Mutating a minibinder against glutamyl-tRNA amidotransferase

Target, glutamyl-tRNA amidotransferase (possibly a single domain): MLLKQTLMEDMKQAMREGNALKRDTVRTIMSEVKNFEIDNGQQDDAGVQKIVAKLVKQFQDALGDFKTAQREDLISETQTKLDILQAYLPQQMSETELQAIVAEVIAAAPAKVMGPIIGLVMKRVAGQADGGRVSTAVKAALAQN

Starting binder, 63 residues: QRPLTLWEQVDRLQDAKRALQASPGGGADVERIMQAIDRALDRLAEAIWNGEDDEEYRRRRRR

A model of the two together, with the target as the first chain:
């Protein structure tokens, strides 16, 4: 099923259920895709997923600001929107899974050097964790030694 | 008086459905009305997806 069709069906369901946050989150995706398509042409599933990933980054940045401002209402709302957005992306690896892979790679490494370890972990996660997450996890794991 | 935007129409229909769901002893007539509301919500979702939202209404005014 095309991702755009999934988004339309999810909007219908959210409207029927009165799920305003999901309805509005799908609306945001729809608006960003339409805006991008004006200049770049019709997007396939991968193109739509790139747009969703950009929105995730934007909301993650906003979440940090809301935590600093101690706006609990906006923290909760933004986290719910992030959870909704992430359902449209390829499955992301949990922190527990990432830490397990990092530990395995470090244990097998001939030298405990950050660069080569990051490279091996990136290969193992196969796109289910971005480079920032991997780098942070490797740095933290090596510092424990 | 301006026409309701598509999103305002969605809000009004969702409010009506919520009120019907809160009513005790709904019966077949209430179920029929809620199904009609759901069909209208489906059409509004399709219209919004196809670009018939607030921006389309305001664009017609600007022509």
């Amino acid at each position: 099923m095309l991702l755009k069709q999934t988004l339309m069906e999810d909007m219908k369901q959210a409207m029927r259920e009165g799920n305003a946050l999901k309805r509005d989150t799908v609306r945001t995706i729809m608006s960003e895709v339409k805006n991008f398509e004006i200049d770049n042409g019709q997007q396939d599933d991968a193109g739509v997923q790139k747009i969703v990933a950009k929105l995730v980054k934007q909301f993650q940045d906003a979440l940090g600001d809301f935590k600093t401002a101690q706006r609990e209402d906006l923290i909760s709302e933004t986290q719910t929107k992030l959870d909704i957005l992430q359902a449209y992306l390829p499955q992301q690896m949990s922190e527990t899974e990432l830490q397990a892979i990092v530990a395995e790679v470090i244990a097998a490494a001939p030298a405990k050097v950050m660069g080569p370890i990051i490279g091996l972990v990136m290969k193992r996660v196969a796109g289910q964790a971005d480079g920032g997450r991997v780098s942070t996890a490797v740095k933290a794991a090596l510092a424990q030694n | 008086q301006r026409p309701l935007t598509l999103w305002e129409q969605v809000d009004r229909l969702q409010d009506a459905k919520r009120a019907l769901q809160a009513s005790p002893g709904g019966g077949a007539d209430v179920e029929r009305i809620m199904q009609a509301i759901d069909r209208a919500l489906d059409r509004l979702a399709e219209a919004i997806w196809n670009g018939e939202d607030d921006e389309e209404y305001r664009r017609r005014r600007r022509r």

The site was a mostly helical surface where the target's methionines M8, M11, M15 and M30 lay among basic residues, including K12, R16, R23, R27 and K34. From the binder's first helix, W7, V10 and Q14 gathered around target M15, and D11 paired with target R23. From the second, L41, A45, I48 and W49 covered more of the methionine patch, while D42 and E46 formed salt bridges with target R16 and K12, respectively.

All structures and binding changes described here were computed predictions, not measurements. Each round applied mutations to the best binder so far, called the baseline.

1. Under Q14T, the interface was predicted to become stronger. The glutamine in the first helix had rested on target M15 and hydrogen-bonded to its backbone and to target R23, whereas threonine only grazed them. Elsewhere, binder I48 and W49 replaced W7 against target M11, binder D53 gained a salt bridge to target R27, and I48 lost its backbone hydrogen bond to target K34. The shorter side chain may have let the helices settle more favorably. This variant became the baseline.

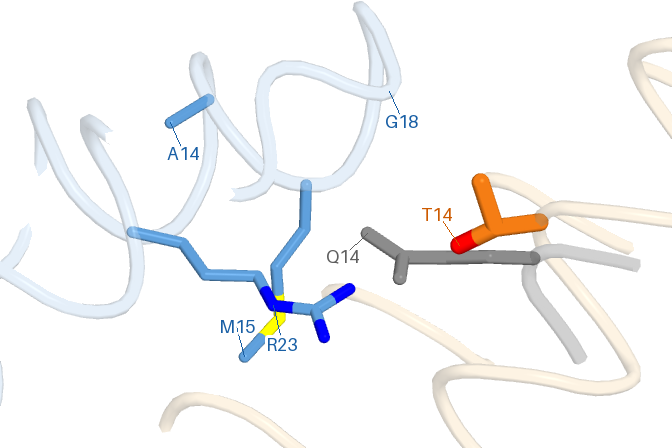
Q14T beside target M15, G18 and R23, with the old side chain in gray, the new one in orange and target residues in blue. Each close-up shows one of several predicted models, with close polar atoms joined by dashes; the description keeps to bonds found in a majority of the models.

2. Taken together, R18S and W49Y appeared to disfavor predicted binding strongly. Binder W49, in the second helix, had spanned target K4, L7, M8, M11 and M30. Tyrosine kept only K4 and M8, although it added a backbone hydrogen bond to target K34. Serine gave up a faint contact with target G18, and binder D54 and Y57 lost their hold on target R27. Poorer coverage by the smaller ring was a plausible cause, but the mutations were not separated.

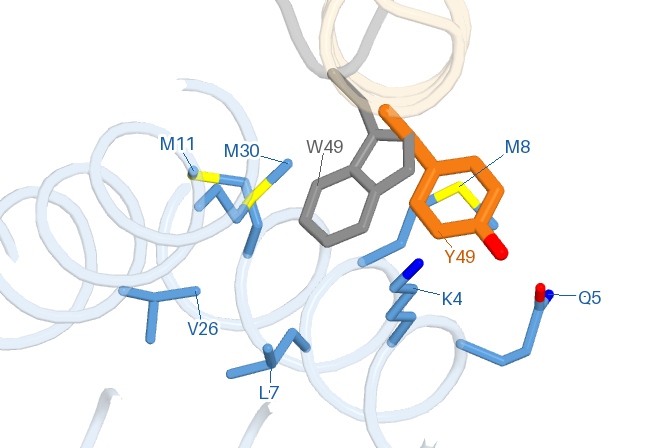
W49Y among target K4, L7, M8, M11 and M30.

3. The computed change in binding for K17G, D53I and R58N was a large decrease, and the binder could not be placed reliably. Binder K17 had hydrogen-bonded to the backbone of target R16, loop residue D53 had paired with target R27, and R58 had lacked a regular partner. Neither glycine nor isoleucine could supply those polar side-chain interactions, and glycine may also have loosened the first helix.

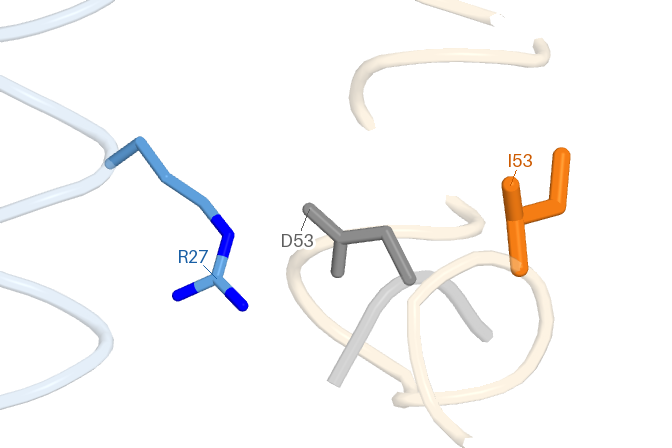
D53I near target R27, with the variant laid onto the earlier design's pose.

4. The prediction for W7G, D15E and D53P was a large loss of binding. Binder W7 had lain against target M15, R23 and R27, but glycine scarcely reached R27. Proline exchanged the loop's salt bridge to target R27 for glancing contacts with target N35 and I38, while binder position 15 stayed off the interface. Binder W49 also left target M11. Either the missing ring or the missing charge could have contributed.

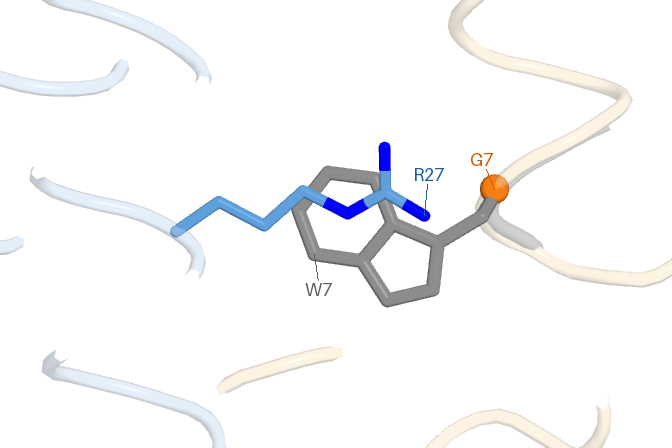
W7G near target R27, with the old binder laid onto the new pose.

5. With E52L, predicted affinity declined sharply from the baseline. Neither side chain at this loop position made lasting contact with the target, so the effect seemed indirect. Target M11 shifted from binder I48 and W49 to W7, and binder D54 lost its salt bridge to target R27. Removing an acid may have altered the loop or reduced attraction to this basic site.

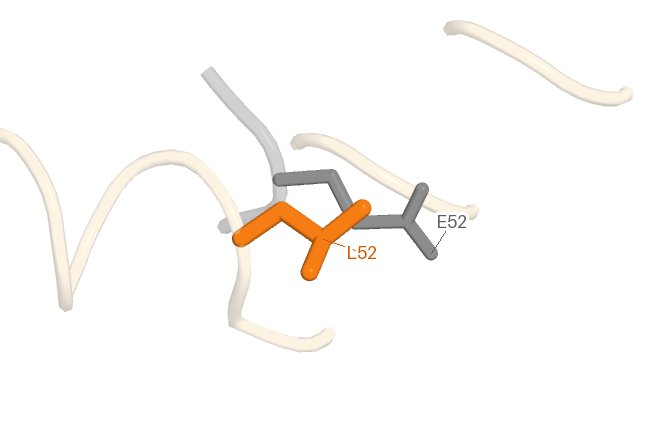
E52L, with no target residue close enough to be drawn.

6. Under D42Q and A45T, the modelled interface became much weaker, and no dependable pose emerged. In the binder's second helix, D42 had touched target K12 and paired with target R16, while A45 had fitted against target K12 and M15. Glutamine removed the charge needed for the salt bridge, and the branched threonine may have crowded a space suited to alanine.

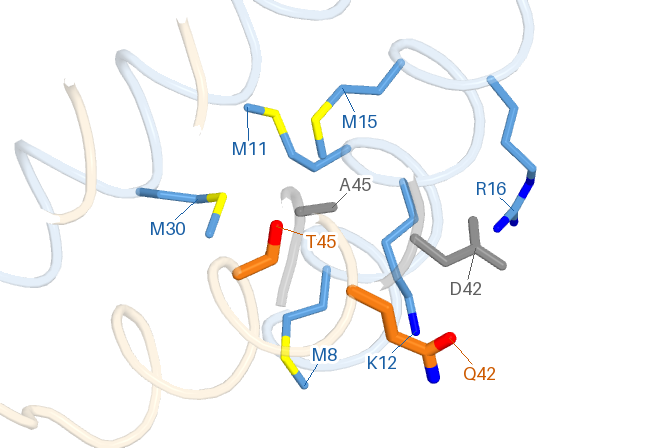
A45T and D42Q facing target M11, K12, M15 and R16.

7. As a set, L41F, N50E and R60P appeared to favor binding in the prediction. Leucine in the second helix had contacted only target M15, whereas phenylalanine reached target R16 as well. Binder E50 and P60 had no consistent partners. Target M11 moved from binder I48 and W49 to W7, I48 regained its backbone hydrogen bond to target K34, and binder D53 lost its salt bridge. A broad ring can suit both methionine and arginine, although its contribution was not isolated. All three mutations entered the baseline.

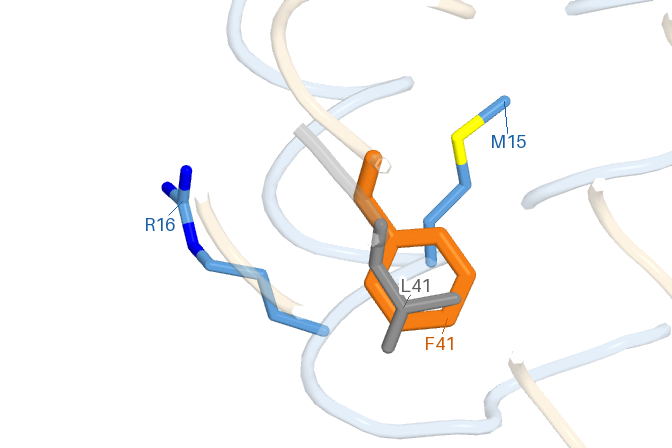
L41F beside target M15 and R16.

8. For W7G, T14E and G25D, the predicted change in binding was a steep decrease, with no trustworthy pose. Glycine removed the ring that had joined target M11, M15, R23 and R27. Glutamate put a longer, charged side chain where threonine had just brushed target R23, and binder G25 had been in a loop without stable target contacts. Of the three, W7G removed the most packing, making it the likeliest contributor.

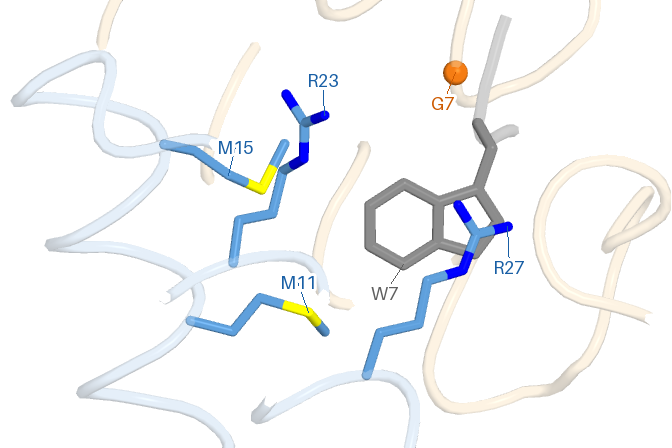
W7G among target M11, M15, R23 and R27.

9. The computed verdict on W7G, F41L and G51A was a large loss of binding. Binder position 7 lost its packing, and the return to leucine at 41 gave up target R16. Loop residue A51 gained a backbone hydrogen bond to target K34 as binder I48 lost its own and moved against target M11. Binder E46 and W49 also slipped from target M8 and L7, respectively. The new contacts apparently could not offset the removal of two aromatic rings.

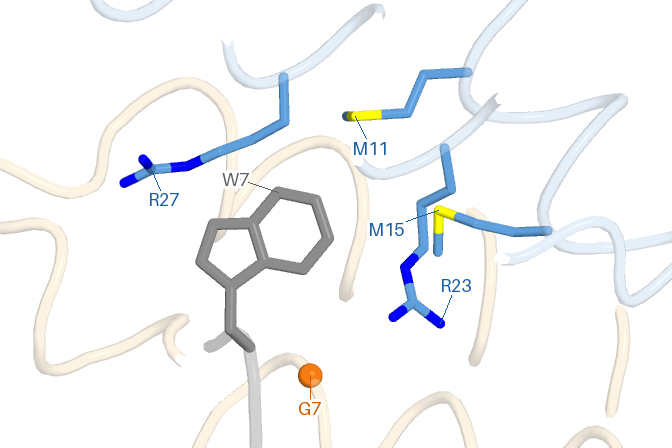
W7G with target M11, M15, R23 and R27.

10. With R62A, predicted affinity showed no clear departure from the baseline. Neither arginine nor alanine at this position in the binder's tail engaged the target consistently, which suggested that the side chain mattered little here. The mutation was not carried forward.

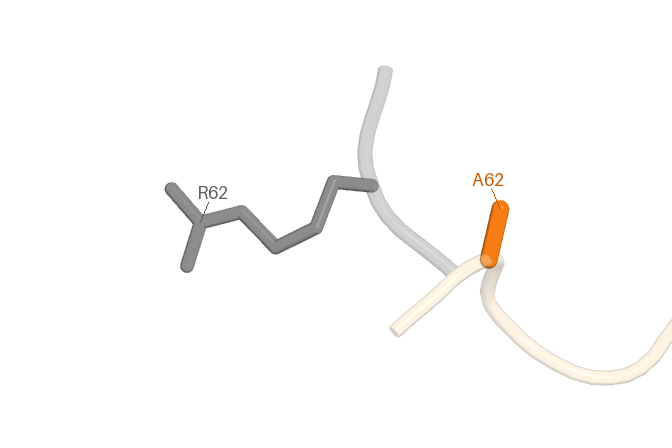
R62A, with the old binder laid onto the new pose and no target residue near enough to draw.

11. Under D38E, D54K and Y57E, the interface was expected to become far weaker, and the binder's placement was uncertain. Binder D38 had rested against target R16. Beyond the second helix, Y57 had packed against target R27, with D54 lightly touching the same arginine. Lysine may have repelled that positive charge, while the glutamates removed an aromatic surface at 57 and lengthened the side chain at 38.

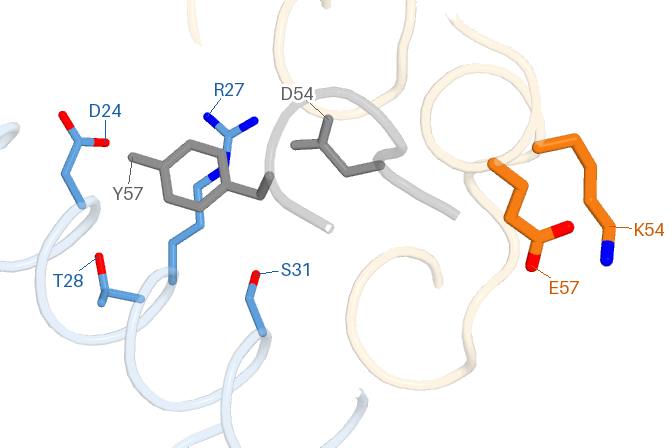
Y57E and D54K near target D24, R27, T28 and S31, with the variant laid onto the earlier design's pose.

12. Taken on its own, W7G appeared to disfavor modelled binding strongly. Packing against target M11, M15, R23 and R27 dwindled to a faint touch on R27. Binder R18 gained a hydrogen bond to the backbone of target G18, binder I48 traded its bond to target K34 for contact with target M11, and binder W49 left target L7. This round showed that W7G alone sufficed for a large predicted loss, probably because the indole covered both methionines and arginines, and perhaps also because glycine destabilizes helices.

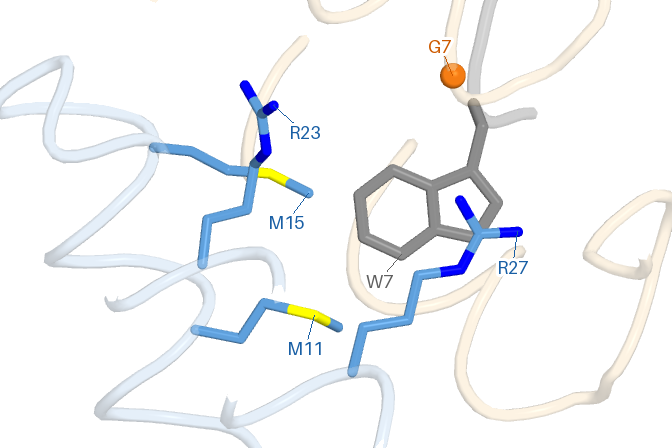
W7G facing target M11, M15, R23 and R27.

13. The computed change for F41W, D42A and D54F was a large decrease in binding, with no reliable arrangement of the complex. Tryptophan may have been too bulky where phenylalanine had met target M15 and R16. Alanine could not preserve the salt bridge to target R16, and D54F removed an acid near target R27. As in round 6, the charge at binder position 42 was lost alongside other changes, so its share remained unknown.

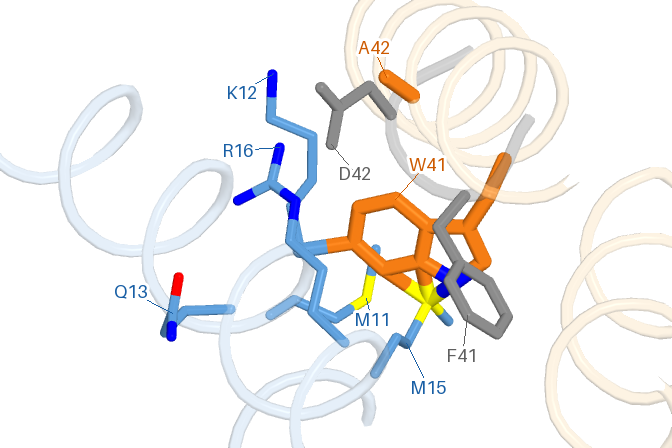
F41W and D42A beside target K12, M15 and R16.

14. The prediction for V10L and G51D was a heavy loss of binding, and the pose was unresolved. Binder V10 had fitted against target M15 and R23, where the longer leucine may have lacked room. Binder G51, just past the second helix, had skimmed target K34. Aspartate might seem a good partner for that lysine, but the turn may have needed glycine's backbone freedom.

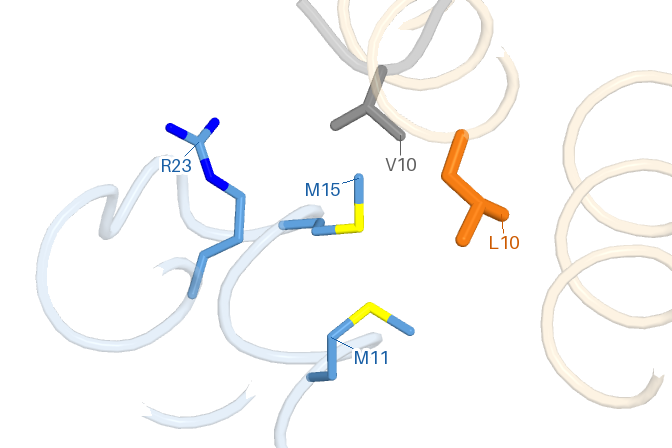
V10L near target M11, M15 and R23.

15. With W7G, D11E and Y57F, expected affinity fell far below the baseline, and no convincing pose was found. Two mutations were conservative: D11E lengthened the acid paired with target R23, and Y57F removed a hydroxyl from the ring against target R27. Given round 12, loss of the tryptophan could account for the decline, leaving the other two unjudged.

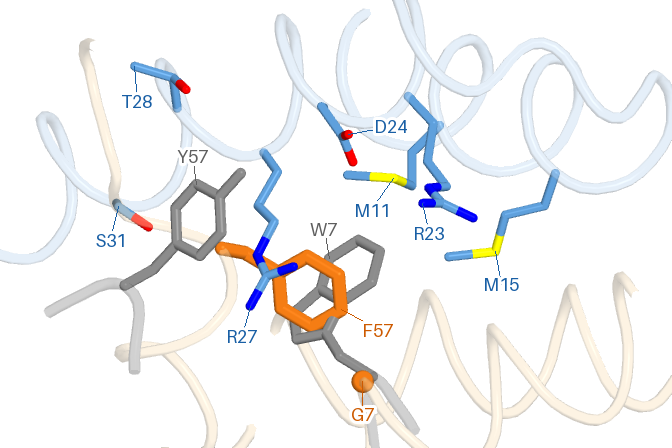
Y57F and W7G near target M11, M15, R23 and R27, with the variant laid onto the earlier design's pose.

16. Under F41W, I48Y and D54W, the predicted interface became much weaker, and the binder had no well-defined position. Binder F41 had covered target M15 and R16, I48 had met target M30 and K34, and D54 had lain at the edge of target R27. Each mutation introduced a larger, aromatic side chain, so crowding was a reasonable inference.

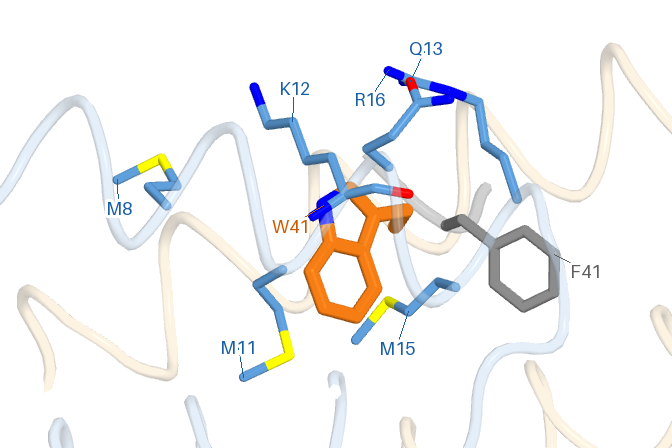
F41W near target K12, M15 and R16, with the variant laid onto the earlier design's pose.

17. In combination, T14V, R18K and R58I appeared to disfavor computed binding strongly, leaving no credible pose. The original binder residues had made only marginal contacts: T14 with target R23, R18 with target G18, and R58 with target N35 and I38. Two polar side chains became hydrophobic, but these light contacts did not explain so large a loss.

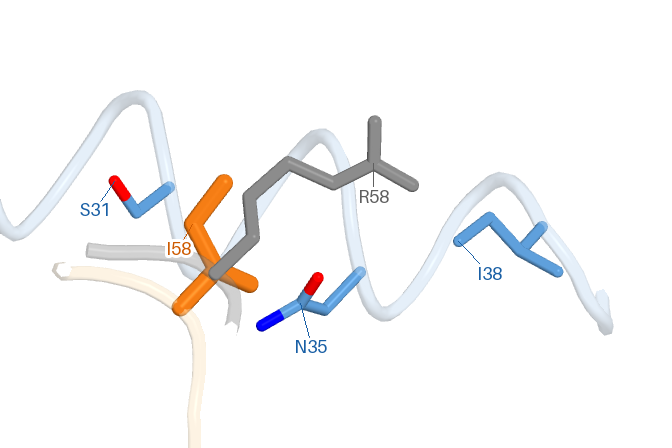
R58I near target S31, N35 and I38, with the variant laid onto the earlier design's pose.

18. The predicted change in binding for P24G and D53P was an increase. Binder position 24 stayed off the interface. At 53, where aspartate no longer had a regular partner, proline settled against target K34. Binder G51 gained a backbone hydrogen bond to the same lysine, and binder P60 reached target F59. Proline may have shaped the loop favorably, though P24G could also have contributed. D53P had been part of the loss in round 4, but there it accompanied W7G. Both P24G and D53P were kept.

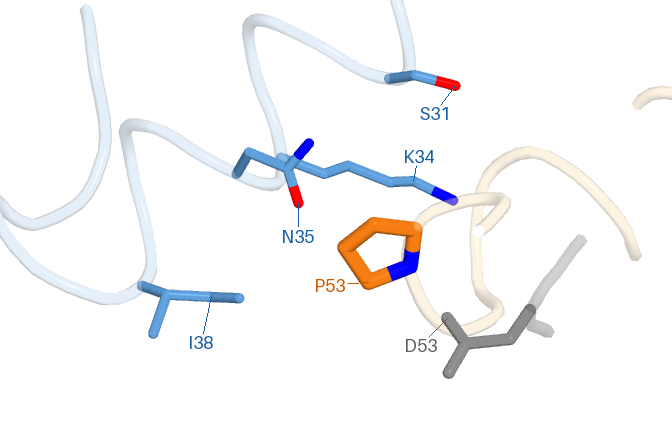
D53P near target S31, K34, N35 and I38, with the old binder laid onto the new pose.

The best design came from round 18 and carried Q14T, P24G, L41F, N50E, D53P and R60P. Its interface was modelled with confidence, and its predicted binding was far better than that of the start.

Final binder: QRPLTLWEQVDRLTDAKRALQASGGGGADVERIMQAIDRAFDRLAEAIWEGEPDEEYRRPRRR

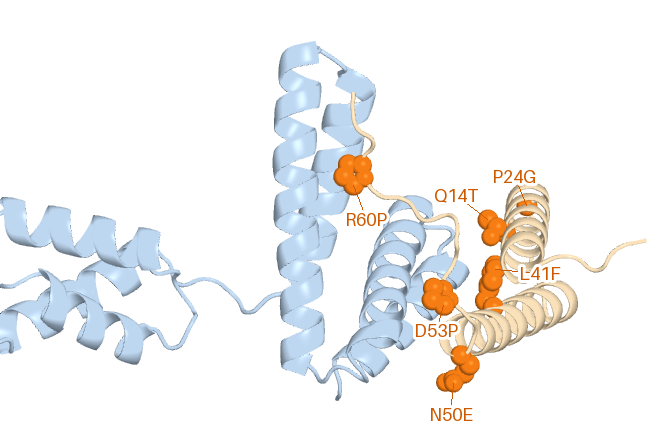
The whole final complex, with the target in pale blue, the binder in pale orange and side chains that differ from the start as orange spheres.

For this target, the predictions favored hydrophobic cover over the methionines, bordered by acids facing the lysines and arginines. The clearest requirement was binder W7, against target M11, M15, R23 and R27. Combined mutations gave less direct support for tryptophan at binder position 49, phenylalanine at 41, and the compact V10, A45 and I48. At binder position 14, threonine was preferred to glutamine despite making fewer contacts.

Around that core, the favored design paired binder D11, D42, E46 and D54 with target R23, R16, K12 and R27, respectively. It held target K34 through backbone hydrogen bonds from binder I48, W49 and G51 and packing from P53. Its tail extended the interface, with binder R59 and R63 forming salt bridges to target E32 and D65, and P60 resting on target F59.

The predictions argued directly against glycine at binder position 7 and against leucine in place of E52, even though that acid lacked a lasting target contact. More tentatively, because the mutations came in groups, they discouraged shrinking binder W49, enlarging V10, F41, A45 or I48, replacing G51, and removing the negative charge from D42 or D54.